# Mutations in a minibinder against Shewanella TlpA

The target was a TlpA family protein disulfide reductase from Shewanella.

Target sequence: MKKLLLLLSFMTWGISAAPSLDYQVQNFQGELVSLNEFKGKVVYLDFWASWCGPCRKSFPWMNAMHQKYQQQGLAIVAINLDSDKALAEQFLSKIPADFHIRFDPQADVASQFDLLGMPSSYIFNRQGKLVQKHQGFFEEKSAGYENELVELLKE

Starting binder sequence: SEEKKEIVKKILLKHYDKEYEKNKNDPKLLVLTKEEAIKRIDYLIDQMDVELFFEQHGKNGELLSELMKYAMEFIAPKPKKEDQ

All structures and changes in binding described here were predicted by a computational model, and none was measured.

Step 1. The binder received glutamate in place of Asp49, aspartate in place of Glu66 and arginine in place of Glu73. Asp49 had made a backbone hydrogen bond with target Trp51 and a salt bridge with target Arg56. Glu66 had hydrogen-bonded to target Ser83, while Glu73 had rested against target Ala107, Ala110 and Ser111. The variant ranked far worse than the start and had no reliable bound structure. Altered reach or reversed charge may have been responsible, but the effects could not be separated.

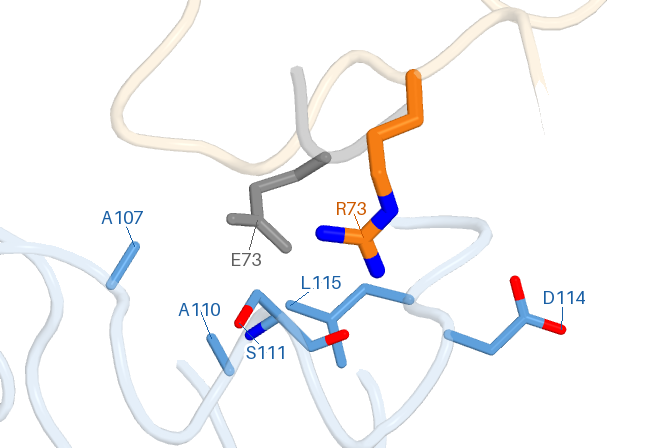
Arginine in place of Glu73, overlaid on the earlier pose, with the old side chain gray, the new one orange and target Ala107, Ala110, Ser111, Asp114 and Leu115 blue. Each close-up shows one of several predicted models, with close polar atoms joined by dashes; the text goes by what most predictions agree on, which may be fewer bonds.

Step 2. Lysine was tried in place of binder Glu66, the hydrogen-bond partner of target Ser83. It was predicted to be very harmful, and the starting design remained the current lead. The model could not place the variant with confidence. This site may need a hydrogen-bond acceptor, which a lysine side chain cannot supply.

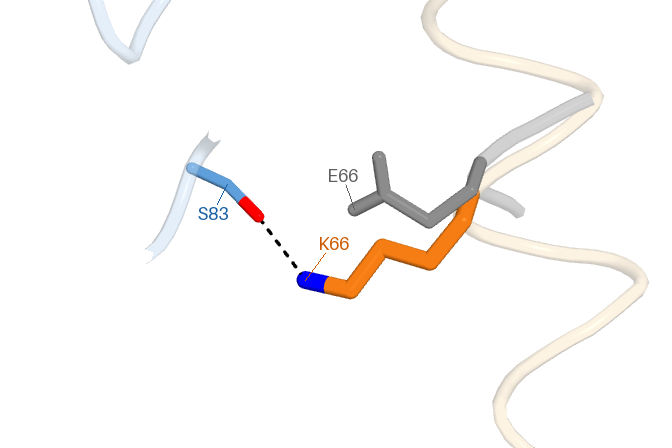
Lysine in place of Glu66, beside target Ser83.

Step 3. The binder took tyrosine in place of Arg40 and serine in place of both Tyr43 and Leu52. Tyr43 had lain against target Gly117 and Gln135, whereas Arg40 had only grazed target Leu116, and Leu52 target Ser50, Trp51 and Arg56. The combination ranked far worse and was dropped. With no dependable pose to inspect, one possibility was that the small, polar serines weakened the binder's helices.

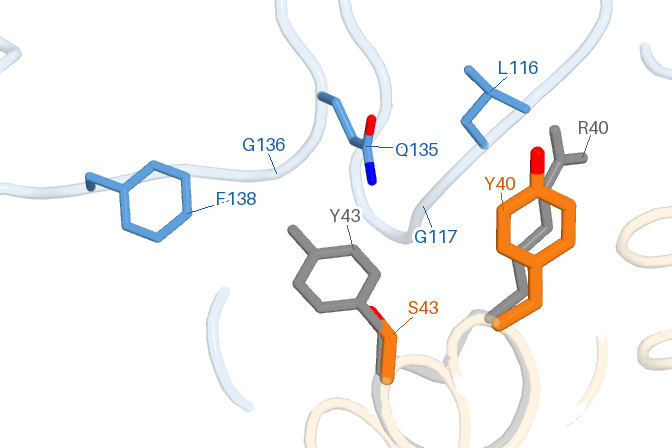
Serine in place of Tyr43 and tyrosine in place of Arg40, overlaid on the earlier pose near target Leu116, Gly117 and Gln135.

Step 4. Phenylalanine went in place of binder Lys69, which had hydrogen-bonded to target Ser83 and the backbones of target Leu81 and Pro105. The mutation was predicted to destabilize the complex severely and was not kept. The binding mode became uncertain, probably because an aromatic ring cannot donate hydrogen bonds to backbone carbonyls as lysine does.

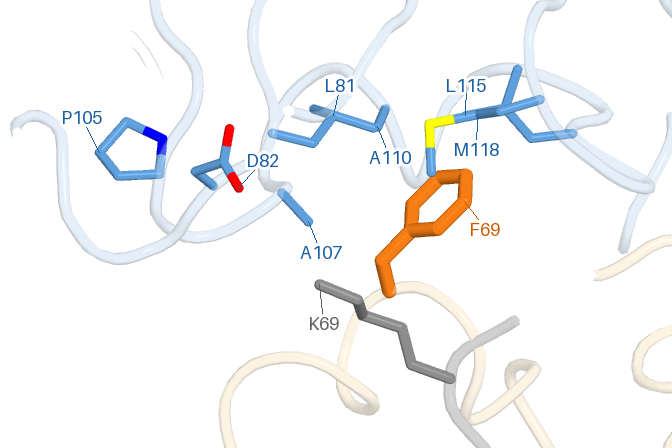
Phenylalanine in place of Lys69, near target Leu81, Pro105 and Ala107.

Step 5. Binder Gln56 had hydrogen-bonded to target Ser50 and touched target Leu87. With isoleucine in its place, the design ranked far worse and was discarded. No trustworthy pose emerged. Isoleucine has no polar side-chain group, so the bond to target Ser50 was a likely casualty.

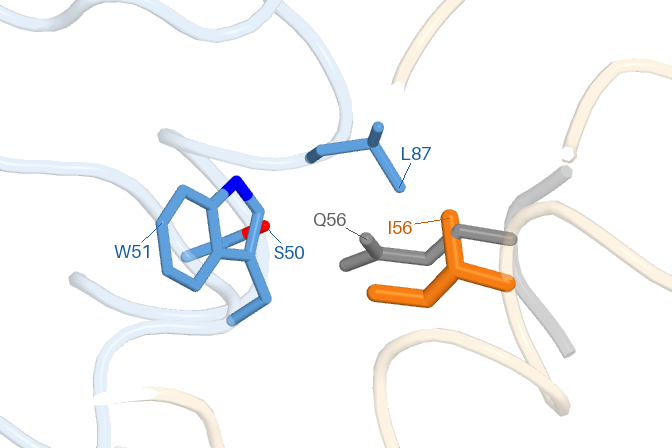
Isoleucine in place of Gln56, with target Ser50, Trp51 and Leu87.

Step 6. Phenylalanine was put in place of binder Gln47, which had made a backbone hydrogen bond with target Gly53 and contacted target Pro54 and Met118. It was predicted to be harmless but brought no gain, so the current lead stood. Phe47 kept those contacts and also reached target Trp51 and Gly117. The backbone bond apparently mattered more here than added bulk.

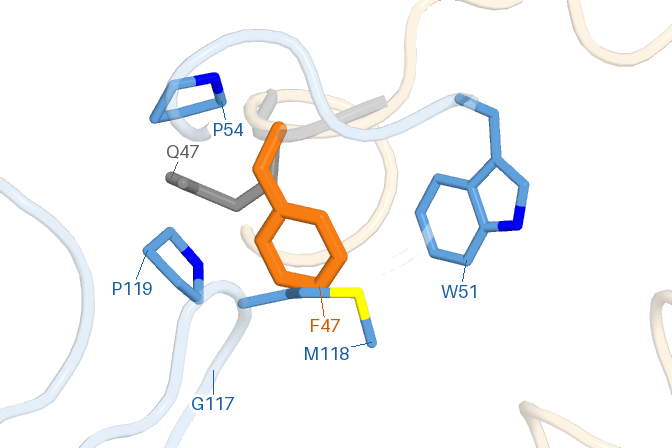
Phenylalanine in place of Gln47, among target Trp51, Pro54, Gly117 and Met118.

Step 7. Phenylalanine was tried in place of Met48, a binder loop residue that had leaned on target Trp51. This variant ranked far worse and was set aside. Its position on the target was unresolved. A rigid ring may not fit where flexible methionine could mold itself to the tryptophan.

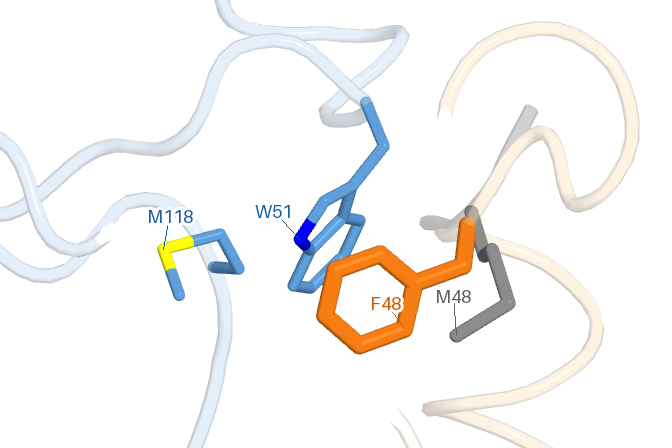
Phenylalanine in place of Met48, overlaid on the earlier pose beside target Trp51 and Met118.

Step 8. The binder received methionine in place of Tyr43 and isoleucine in place of Tyr70. Tyr43 had touched target Gly117 and Gln135; Tyr70 had packed against target Trp51 and hydrogen-bonded to it and to the backbone of target Leu81. The pair ranked better and became the current lead. Met43 kept contact with target Gln135, and Ile70 with target Trp51, though without the tyrosine's hydrogen bonds. Binder Gln47 gained a bond to the backbone of target Met118, while binder Lys69 and Glu73 lost theirs to target Ser83 and Ser111, respectively. Smaller nonpolar side chains may have let the helices settle better, but neither mutation was tested alone.

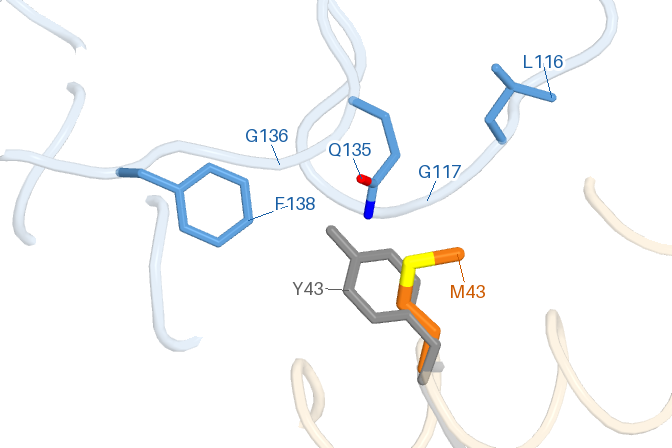
Methionine in place of Tyr43, near target Leu116, Gly117 and Gln135.

Step 9. Leucine went in place of binder Phe74, which had covered target Leu115, Gly117 and Met118, and phenylalanine in place of binder Lys81, a loop residue touching target Ser16. Together they were predicted to be harmful and were not retained. The binder shifted, with Leu74 meeting target Leu116 instead and Phe81 still against target Ser16. Leucine was plausibly too small to span that target loop.

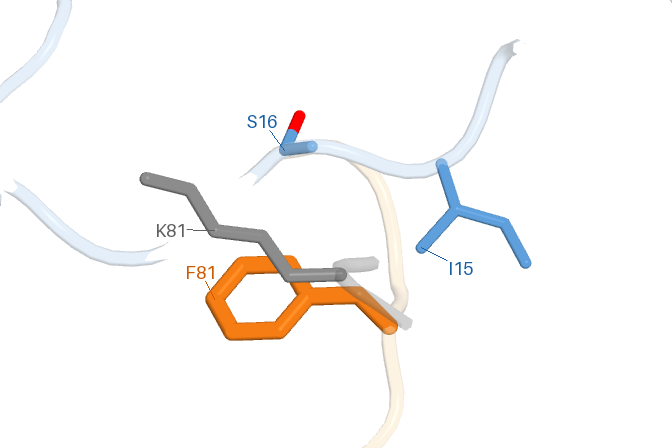
Phenylalanine in place of Lys81, near target Ile15 and Ser16, with the old binder overlaid on the new pose.

Step 10. The binder took threonine in place of Met43, serine in place of Gln47 and arginine in place of Met72. Met43 had touched target Gln135, Gln47 had engaged target Gly53, Pro54 and Met118, and Met72 had lacked a consistent partner. The set was predicted to stabilize the complex and was carried forward. Ser47 preserved the glutamine's contacts, Thr43 only brushed target Leu116, Gly117 and Gln135, and Arg72 just reached target Gln106 and Ser111. These small differences did not explain the gain.

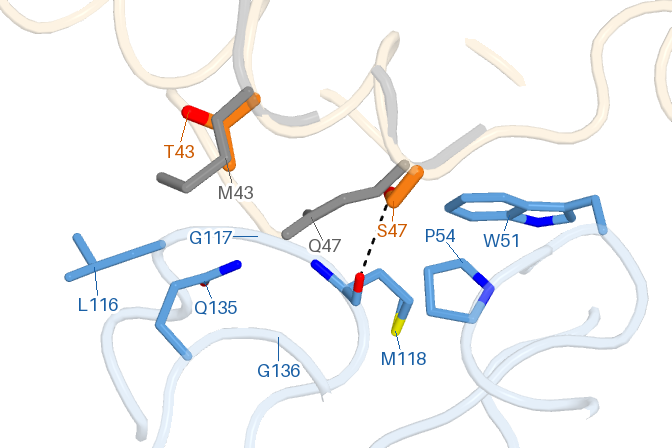
Serine in place of Gln47 and threonine in place of Met43, with target Pro54, Gly117, Met118 and Gln135.

Step 11. The binder mutations were tyrosine in place of Thr43, lysine in place of Ser65 and methionine in place of Ile70. Thr43 had skimmed the surface around target Gln135, Ser65 had made no lasting contact, and Ile70 had rested on target Trp51. The ranking hardly moved, and the current lead stayed. Tyr43 lay against target Gln135, Met70 against target Trp51, and Lys65 found no partner. Position 70 seemed to accept either aliphatic side chain.

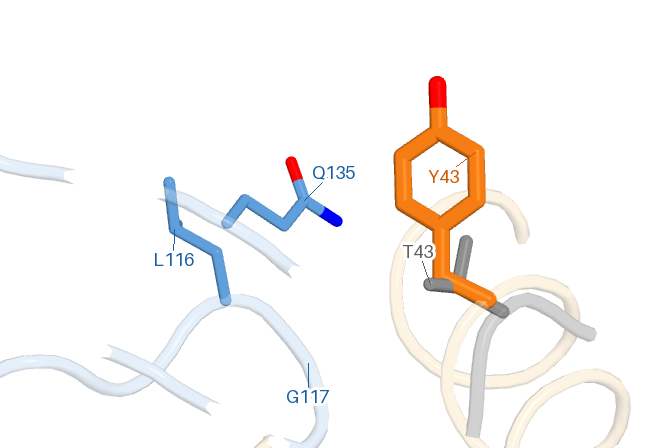
Tyrosine in place of Thr43, beside target Leu116, Gly117 and Gln135.

Step 12. Glycine was put in place of binder Gln56, the partner of target Ser50 and Leu87. Predicted to be strongly harmful, it was rejected. The model found no convincing bound arrangement. As with isoleucine, losing the side-chain hydrogen bond was a likely cause, and glycine may also have loosened the binder's third helix.

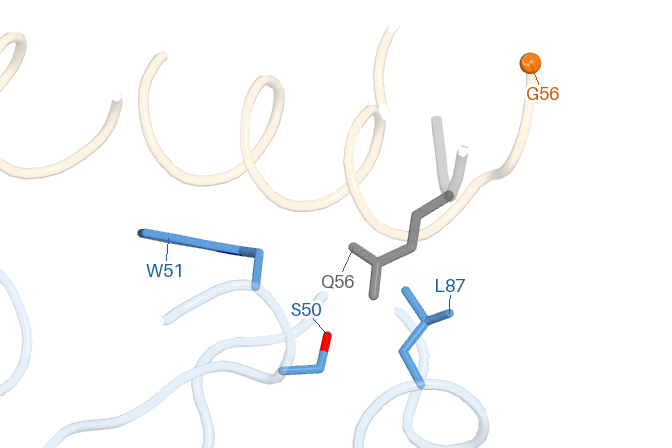
Glycine in place of Gln56, overlaid on the earlier pose with target Ser50, Trp51 and Leu87.

Step 13. The binder received isoleucine in place of Phe53 and methionine in place of Lys69. Phe53 had pressed on target Trp51, while Lys69 had bonded to the backbone of target Leu81 and touched target Ser83. The result ranked far worse and was dropped. Ile53 still met target Trp51, but Met69 merely grazed target Ser83. The binder moved, and its Gln56 exchanged target Ser50 for Gln90 as a hydrogen-bond partner. Taken with step 4, this suggested that the lysine's amino group anchored the pose, although Ile53 may have contributed to the loss.

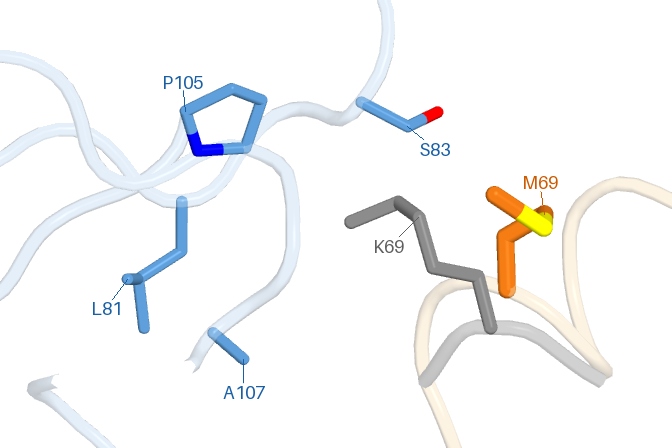
Methionine in place of Lys69, among target Leu81, Ser83, Pro105 and Ala107.

Step 14. Tyrosine went in place of both binder Gln56, which had bonded to target Ser50, and binder Lys78, a loop residue bonded to the backbone of target Ser111. The pair was predicted to destabilize the complex and was not kept. Tyr56 lay against target Leu87 and Gln90, and Tyr78 scarcely reached target Asp114. The new packing apparently did not make up for the lost hydrogen bonds.

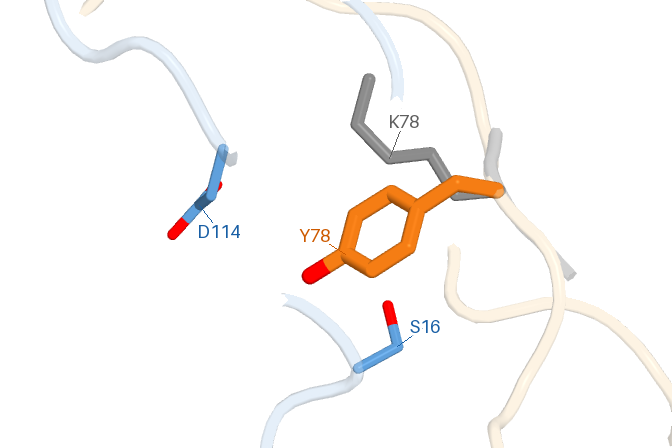
Tyrosine in place of Lys78, near target Ser16 and Asp114, with the old binder overlaid on the new pose.

Step 15. Tyrosine was tried in place of binder Thr43, which had lightly touched target Leu116, Gly117 and Gln135, along with phenylalanine in place of binder Ala71, which had no stable contact. The variant ranked level with the current lead and did not replace it. Tyr43 settled against target Gly117 and Gln135, Phe71 stayed out of the interface, and binder Lys78 lost its bond to target Ser111. Neither that bond nor a large residue at position 43 appeared essential.

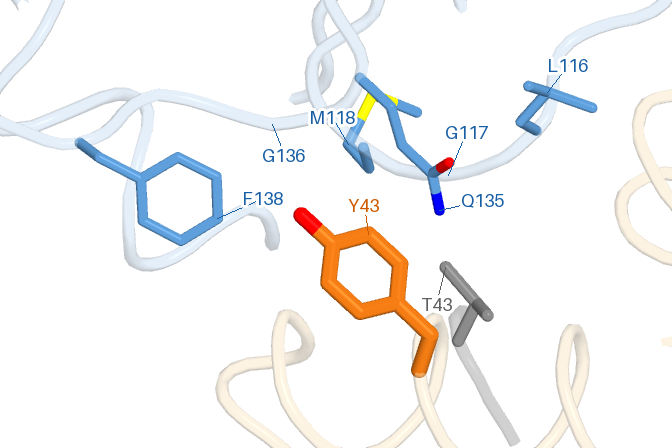
Tyrosine in place of Thr43, with target Leu116, Gly117, Met118 and Gln135.

Step 16. The binder took tyrosine in place of Arg40 and threonine in place of Lys78. In the current lead, Arg40 had formed a salt bridge with target Asp114 and lain along target Leu116, and Lys78 had bonded to target Ser111. The design ranked far worse and was discarded. Tyr40 retained contact with target Leu116 and bonded to the backbone of target Leu115, while Thr78 only brushed target Asp114. Since step 15 had lost the Lys78 bond without a net cost, the likelier cause was the missing salt bridge, or the loss of positive charge near that aspartate.

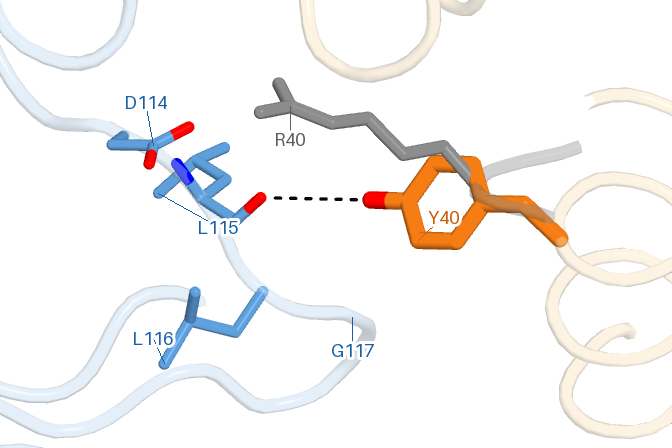
Tyrosine in place of Arg40, beside target Asp114, Leu115, Leu116 and Gly117.

Step 17. Valine was put in place of Glu73, which had touched target Leu81 and Ala107 from the binder's fourth helix. The mutation was predicted to be helpful, and this design became the current lead. Val73 nestled against target Ala110 and Leu115. Nearby, binder Lys69 regained its hydrogen bond to target Ser83, and binder Arg72 bonded to the backbone of target Gln106. A compact hydrophobic group probably suited this nonpolar patch better than a carboxylate, which is costly to remove from water.

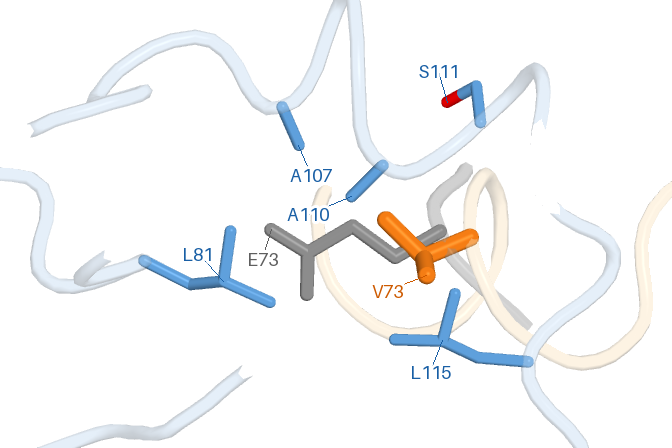
Valine in place of Glu73, among target Leu81, Ala107, Ala110 and Leu115.

Step 18. The binder received alanine in place of Ser47 and arginine in place of Leu52. Ser47 had bonded to the backbones of target Gly53 and Met118, and Leu52 had sat loosely by target Ser50, Trp51 and Arg56. The mutations were predicted to be harmless overall but were not adopted. Ala47 kept the bond to target Gly53 and the packing against target Pro54 and Met118, losing only the bond to the latter. Arg52 came close to the like-charged target Arg56. The serine hydroxyl seemed dispensable, and water may have screened the repulsion.

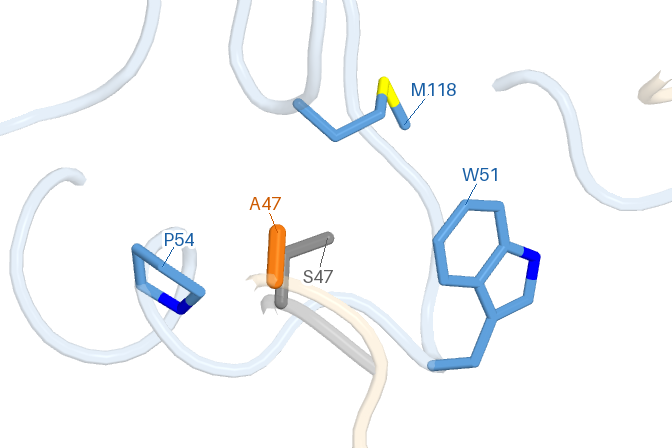
Alanine in place of Ser47, with target Trp51, Pro54 and Met118.

The best design came from step 17 and ranked far better than the start, with a confidently predicted interface. It carried Thr43, Ser47, Ile70, Arg72 and Val73 as its mutations.

Final binder sequence: SEEKKEIVKKILLKHYDKEYEKNKNDPKLLVLTKEEAIKRIDTLIDSMDVELFFEQHGKNGELLSELMKIARVFIAPKPKKEDQ

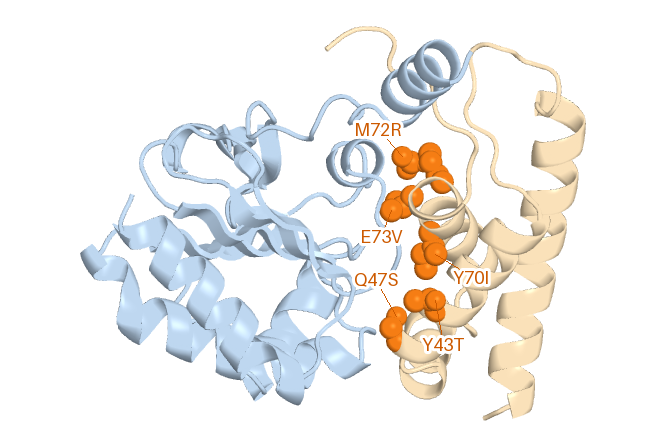
The whole final complex, with the target pale blue, the binder pale orange and side chains that differ from the start as orange spheres.

The predictions favored a binder that surrounded target Trp51 with hydrophobic side chains, here Leu44, Met48, Phe53 and Ile70. Methionine was strongly preferred to phenylalanine at binder position 48, while isoleucine or methionine served at 70. On the neighboring surface, they favored a small nonpolar residue at binder position 73 against target Ala110 and Leu115, and probably an aromatic one at 74 across target Leu115 to Met118.

Around this core, the predictions favored specific polar partners: binder Gln56 for target Ser50, binder Glu66 for target Ser83, and binder Lys69 for the backbones of target Leu81 and Pro105. Salt bridges joined binder Arg40, Asp49 and Arg72 to target Asp114, Arg56 and Asp108, respectively, although none of these was tested alone. Binder position 47 seemed to work mainly through its backbone and accepted varied side chains, and position 43 accommodated tyrosine, methionine or threonine. By these predictions, the changes to avoid were a nonpolar residue at binder position 56 or 69, lysine at 66, a charge at 73, and the removal of positive charge near target Asp114.